# Tracing substitutions in a minibinder against a Mesorhizobium RNA-binding protein

The target was an RNA-binding protein from Mesorhizobium, possibly a single domain of it.

Target sequence: MSLSRCRGVYWPADLNMLQRVFERLCTERRLAKKDRDQRDRLAMEVFQVFDDGTKDEAELLRAISKRRQA

Starting binder sequence: SNEAKDRLVEVLEEIIAELPKEEKKLYLLVYVELRSLDSPSDYDESFERMVEEAVRELRENGHEELADKLAAAFEAFKRAAQ

A model of the two together, with the target as the first chain:
Amino acid sequence: MSLSRCRGVYWPADLNMLQRVFERLCTERRLAKKDRDQRDRLAMEVFQVFDDGTKDEAELLRAISKRRQA
Amino acid sequence: SNEAKDRLVEVLEEIIAELPKEEKKLYLLVYVELRSLDSPSDYDESFERMVEEAVRELRENGHEELADKLAAAFEAFKRAAQ
């Protein structure tokens, strides 16, 4: 039961949600595909906030959007 | 062209499902960047180097079958992108 979350498994629904969050934040920050470094850093931030315990899509968006410009 | 991208996505999903959490971040990054491409031809040199590093790490960590799958899928993806 809880072992899957304790092991840090990424379920298919988690991957789809992380993708949506990433793409929405890229759109909000106007990051084009050529802005590779900024996009990669954003993706890693999304993954880190998720790994730290924020599993809800809306909470992820809120937490990371708040950090956007400082 | 989308077929090669889809197969590469499937291989990445397999890798992400099988690796321990501490090994997944590089493959998650490759995954989201790949799925964000509008066309296979939109990938750049930095993406290619990231995938090459991802293959190398799989081999170094003893995941030879996954490394072979990723390398083959990426070669097909590059061919389709031309």

All structures and outcomes here were computed, with no experimental measurements behind them.

## 1. K25R+S46E

With K25R+S46E, predicted affinity improved over the starting design. In the binder's second helix, Lys25 had reached target Met44, Phe47, Gln48 and Asp51, whereas Arg25 kept only Met44. In its third helix, Glu46 replaced serine's hydrogen bond to target Arg36 with packing and a salt bridge. That charge pairing may have outweighed the lost contacts, and this variant became the incumbent, the design to build on.

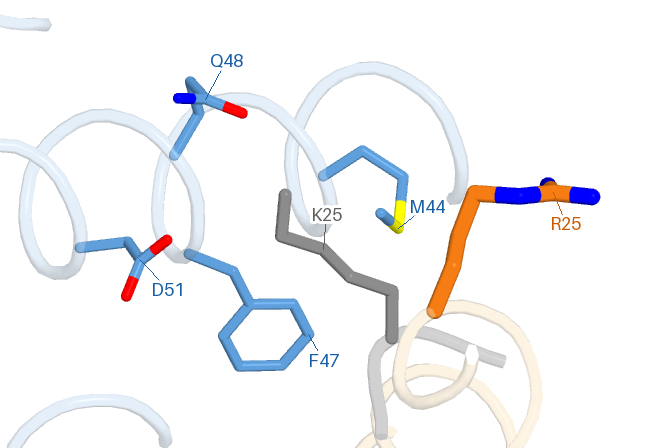
K25R beside target Met44, Phe47, Gln48 and Asp51, with the old side chain gray, the new one orange and target residues blue. Throughout, dashed lines are the polar contacts of just the one model drawn; a bond that most other predictions lack is treated as absent in the text.

## 2. L28Q+L29F

Variant L28Q+L29F was predicted to bind far more loosely than the incumbent. Binder Leu28 had rested against target Tyr10 and Phe47, and Leu29 against target Asp40 and Met44. No reliable pose emerged, so the cause remained uncertain: polar glutamine may have suited the aromatic patch poorly, or phenylalanine may have crowded its neighbours.

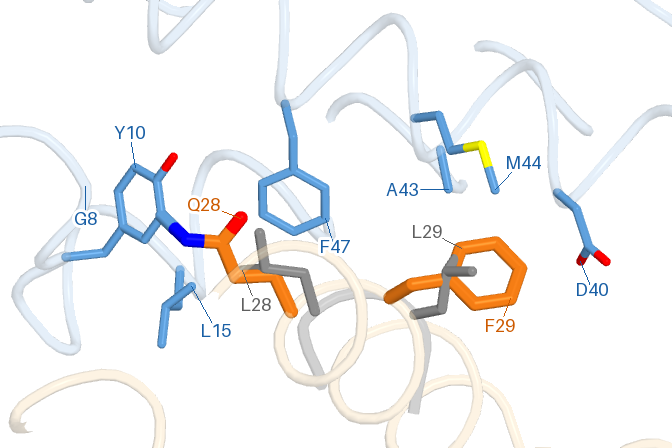
L28Q+L29F near target Tyr10, Asp40, Met44 and Phe47.

## 3. L28W+M50D

The binder received L28W+M50D, and predicted binding was essentially unchanged. Trp28 left target Tyr10 but kept Phe47, reached Leu15, Leu18 and Ala43, and hydrogen-bonded to the Ala43 backbone. In the binder's third helix, Asp50 formed a salt bridge with target Arg36, which methionine had only grazed. The added contacts brought no net benefit, so the incumbent stayed.

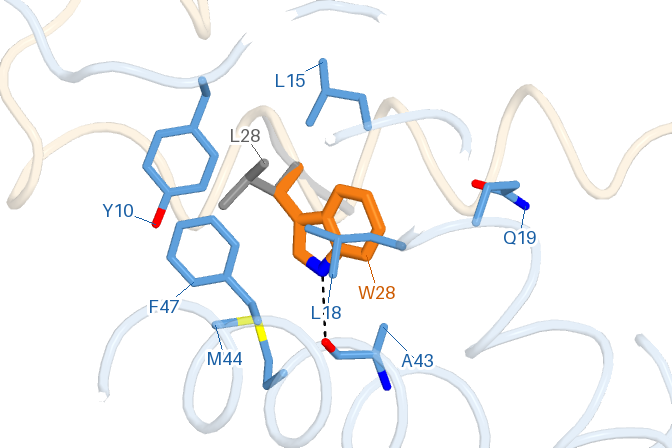
L28W among target Tyr10, Leu15, Leu18, Ala43 and Phe47.

## 4. P20D+R25Y

When modelled, P20D+R25Y appeared to impair binding. Binder loop position 20 made no lasting target contact in either form. Tyr25 kept arginine's contact with target Met44, added Phe47 and Gln48, and hydrogen-bonded to Asp51. These richer contacts did not explain the decline.

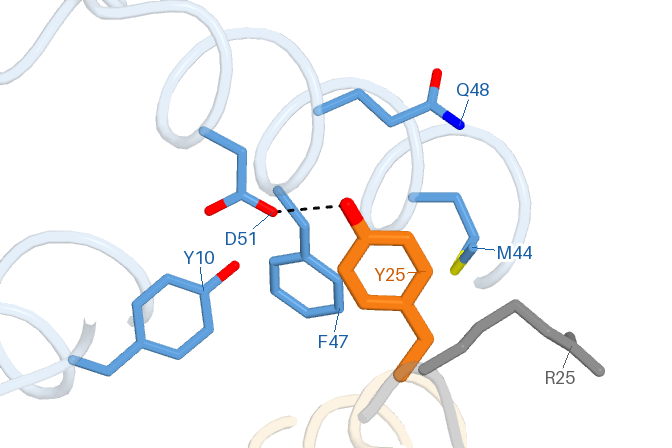
R25Y beside target Met44, Phe47, Gln48 and Asp51.

## 5. E46S+M50Q

Carrying E46S+M50Q, the binder was expected to attach less firmly. Restoring Ser46 removed the salt bridge to target Arg36, while Gln50, like methionine, only brushed target Arg36 and Asp40. This fitted a useful role for Glu46, although neither substitution was tested alone.

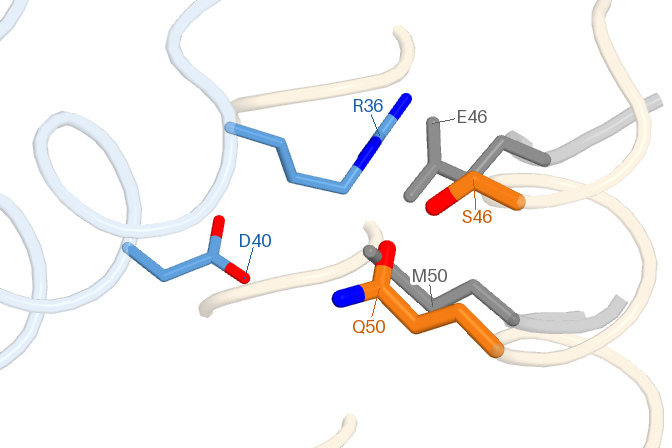
E46S+M50Q opposite target Arg36 and Asp40.

## 6. K21N+D44M

With K21N+D44M, predicted affinity fell far below the incumbent's. At the start of the second helix, Asn21 lost lysine's faint contact with target Asp51. In a binder loop, Met44 gave up aspartate's salt bridge to target Arg36, and binder Glu33 lost its own bridge to that arginine. Stripping acidic partners from Arg36 was a plausible cause.

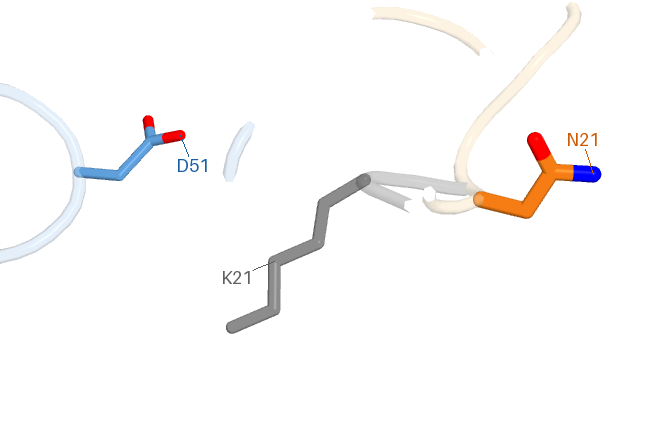
K21N near target Asp51.

## 7. E13W+Y31N

Variant E13W+Y31N came out as a much looser binder in the prediction. Glu13, in the first helix, had lain against target Pro12, and Tyr31, in the second, against target Leu15. The new complex was too uncertain to read, but small, polar asparagine would plausibly cover a leucine less well than an aromatic ring.

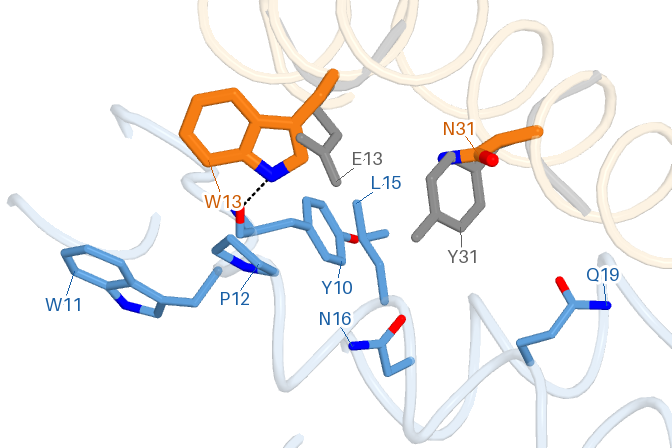
E13W+Y31N around target Tyr10, Pro12, Leu15 and Gln19.

## 8. P20S+L28M

The substitutions P20S+L28M were made, and the computed outcome was a decline in binding. Ser20, like proline, had no stable target partner, and Met28 met target Tyr10 and Phe47 just as leucine had. The contacts offered no explanation, though both new residues were more flexible and may have been costlier to hold in place.

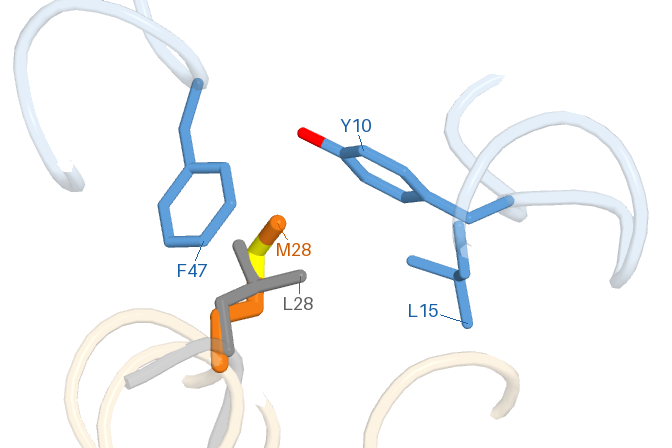
L28M among target Tyr10, Leu15 and Phe47.

## 9. E13Q+D44N

Modelling E13Q+D44N suggested weaker binding. Gln13 only skimmed target Pro12 and Leu15, where glutamate had sat against Pro12. Asn44 reduced the salt bridge with target Arg36 to a hydrogen bond. Both substitutions removed a negative charge while roughly preserving shape, pointing to an electrostatic cost.

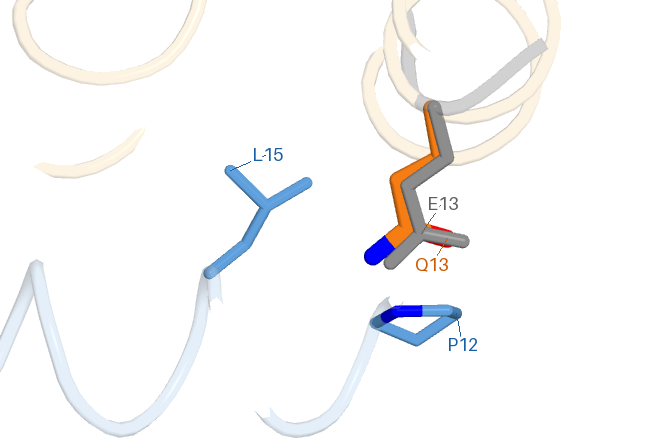
E13Q beside target Pro12 and Leu15.

## 10. P20A+V32Y

Carrying P20A+V32Y, the binder was expected to attach about as firmly as the incumbent. Ala20 came lightly against target Arg7 and Val9. In the second helix, Tyr32 kept valine's contacts with target Phe22 and Phe47 and added packing against Leu18 and Gln19, but lost the backbone hydrogen bond to Gln19. Gains and losses may have cancelled, and neither substitution was kept.

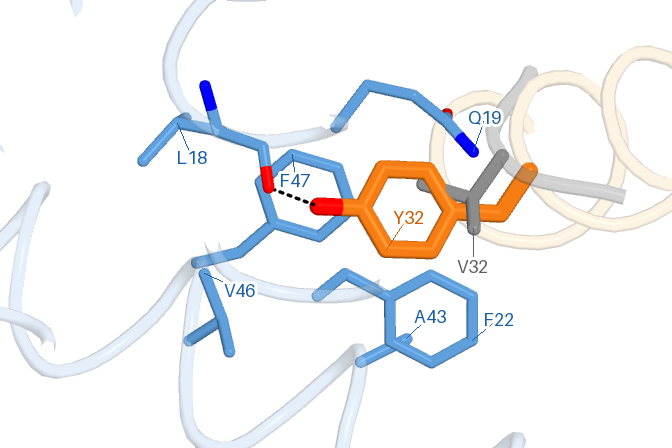
V32Y among target Leu18, Gln19, Phe22 and Phe47.

## 11. R25F+R35S

With R25F+R35S, predicted affinity dropped sharply. Binder Arg25 had contacted target Met44, while Arg35, farther along the same helix, had hydrogen-bonded to target Asn16 and leaned on Gln19. Serine was probably too short to do both jobs, but there was no trustworthy pose to check, and Phe25 could also have contributed.

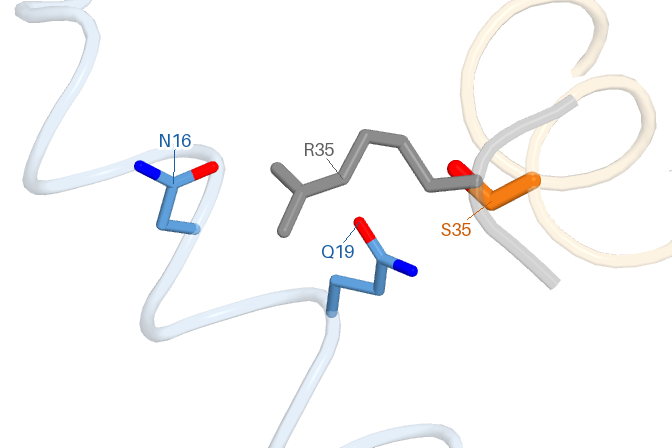
R35S beside target Asn16 and Gln19.

## 12. E13R+D44N

Variant E13R+D44N was predicted to bind more loosely than the incumbent. Arg13 met target Leu15 instead of Pro12, and Asn44 scarcely reached target Arg36. Every variant lacking binder Asp44 had fared worse, which supported a role for its salt bridge without isolating it.

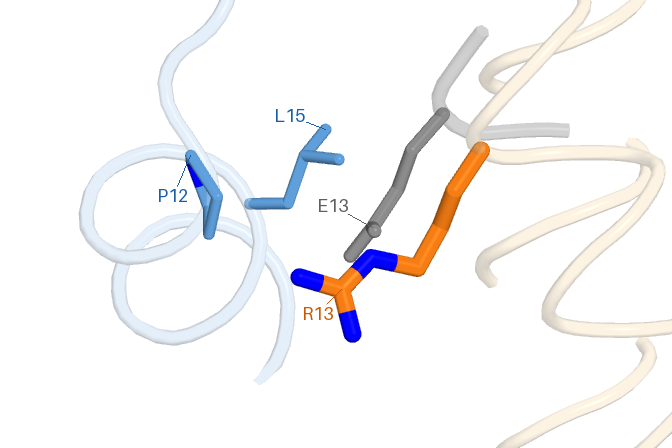
E13R beside target Pro12 and Leu15.

## 13. K21P+D42E

The binder received K21P+D42E, and predicted binding improved. Lys21 had hardly reached target Asp51, whereas Pro21 settled against the target loop at Arg7 and Gly8, and binder Lys24 gained a hydrogen bond to the Gly8 backbone. Proline often fits well at the start of a helix. In a binder loop, Glu42, a carbon longer than the unengaged aspartate, formed a salt bridge with target Lys33. Either change could have helped, and both entered the new incumbent.

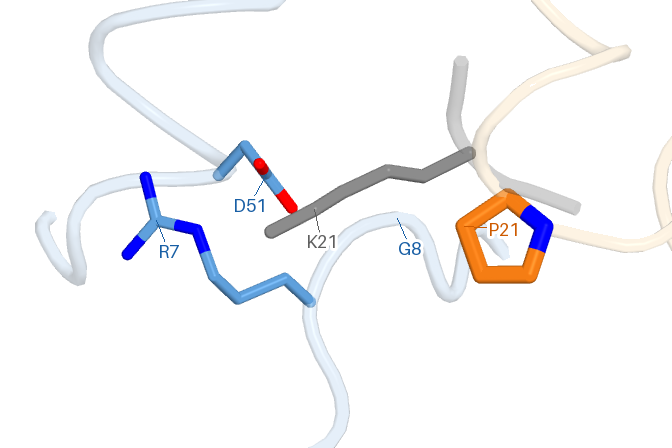
K21P with target Arg7, Gly8 and Asp51.

## 14. V32T+M50K

When modelled, V32T+M50K appeared to enhance binding. Val32 had contacted target Phe22, Ala43 and Phe47; similarly sized Thr32 kept Phe22 and made a backbone hydrogen bond to Gln19. Lys50 replaced an unengaged methionine and formed a salt bridge with target Asp40, despite lying near the like-charged Arg36. The new polar contacts perhaps outweighed that repulsion, and this variant became the incumbent.

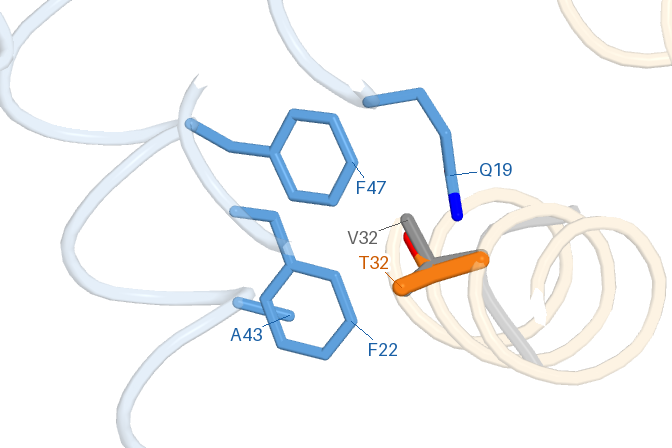
V32T among target Gln19, Phe22, Ala43 and Phe47.

## 15. S36F+K50Y

Carrying S36F+K50Y, the binder was expected to attach far less firmly. Ser36, at the end of the second helix, had hydrogen-bonded to target Gln19 and Arg39, with a backbone bond to Lys33. The variant could not be placed with confidence. Bulky phenylalanine may have disrupted that polar cluster, and tyrosine could not reproduce Lys50's salt bridge to target Asp40.

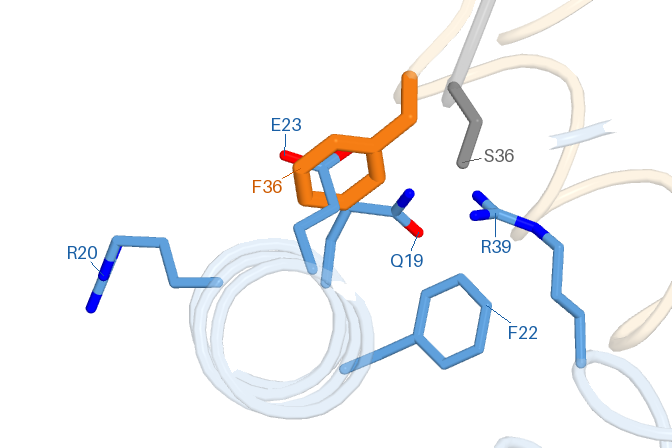
S36F laid onto the earlier design's pose, near target Gln19, Phe22, Glu23 and Arg39.

## 16. L28Y+Y31S

With L28Y+Y31S, predicted affinity diminished greatly. Tyr28 kept target Phe47 but traded Tyr10 for Leu15, Leu18 and Ala43, while Ser31 lost target Leu15. Binder Glu13, Ile16 and Pro21 also lost contacts. Trp28 had made a similar trade without a net penalty, so losing Tyr31 was a reasonable suspect, though unproven.

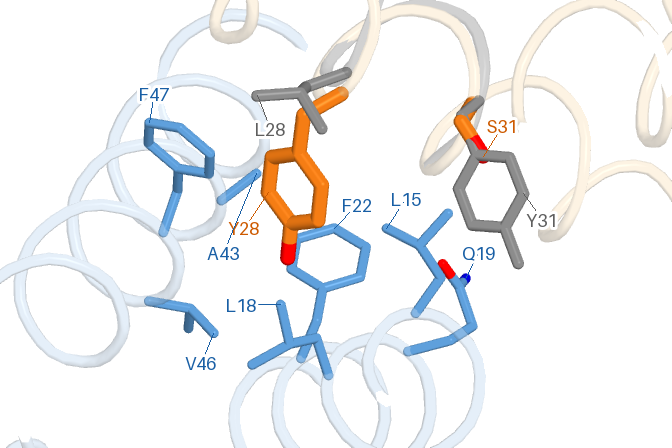
L28Y+Y31S among target Leu15, Leu18, Gln19, Ala43 and Phe47.

## 17. L37Q+K50I

Variant L37Q+K50I was computed to bind much more loosely than the incumbent. Binder loop position 37 only grazed target Lys33 before and after, while Ile50 lost the salt bridge to target Asp40. That loss may have contributed, although the contacts did not readily explain so large a drop.

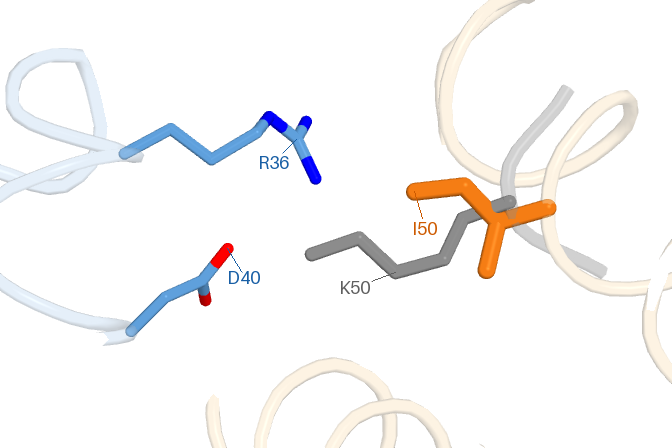
K50I opposite target Arg36 and Asp40.

## The final design and what the target favoured

The best design was variant 14, which carried K21P+K25R+V32T+D42E+S46E+M50K. It was predicted to bind far better than the start, with a confidently modelled interface.

Final binder sequence: SNEAKDRLVEVLEEIIAELPPEEKRLYLLVYTELRSLDSPSEYDEEFERKVEEAVRELRENGHEELADKLAAAFEAFKRAAQ

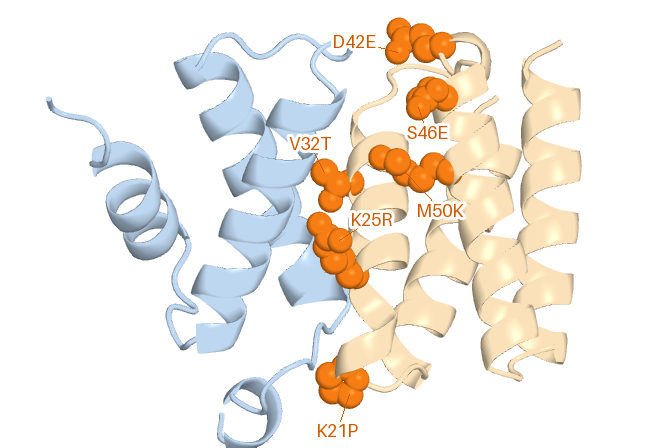
The final complex, with the target pale blue, the binder pale orange and side chains that differ from the start as orange spheres.

Because substitutions came in pairs, preferences at single positions remained inferences. The predictions favoured a second helix with a hydrophobic centre: Leu28 against target Tyr10 and Phe47, Leu29 against Met44, and Tyr31 over Leu15. Around it, they favoured Pro21 at the target's Gly8 loop, Arg25 beside Met44, compact Thr32 against Phe22, and hydrogen-bonding Arg35 and Ser36 facing target Asn16, Gln19 and Arg39. They also favoured complementary charges, with binder Glu33, Asp44 and Glu46 around target Arg36, binder Asp38 and Glu42 at target Lys33, and binder Lys50 at target Asp40.

On the binder, the predictions argued against neutralising Asp44, shrinking Tyr31 or Arg35, replacing Lys50 with a hydrophobic residue, or putting aromatic rings at positions 25 and 36. Variants with larger rings at 28 or 32 gained local contacts but no predicted affinity, suggesting that this target rewarded well-placed charges and modest side chains more than added bulk.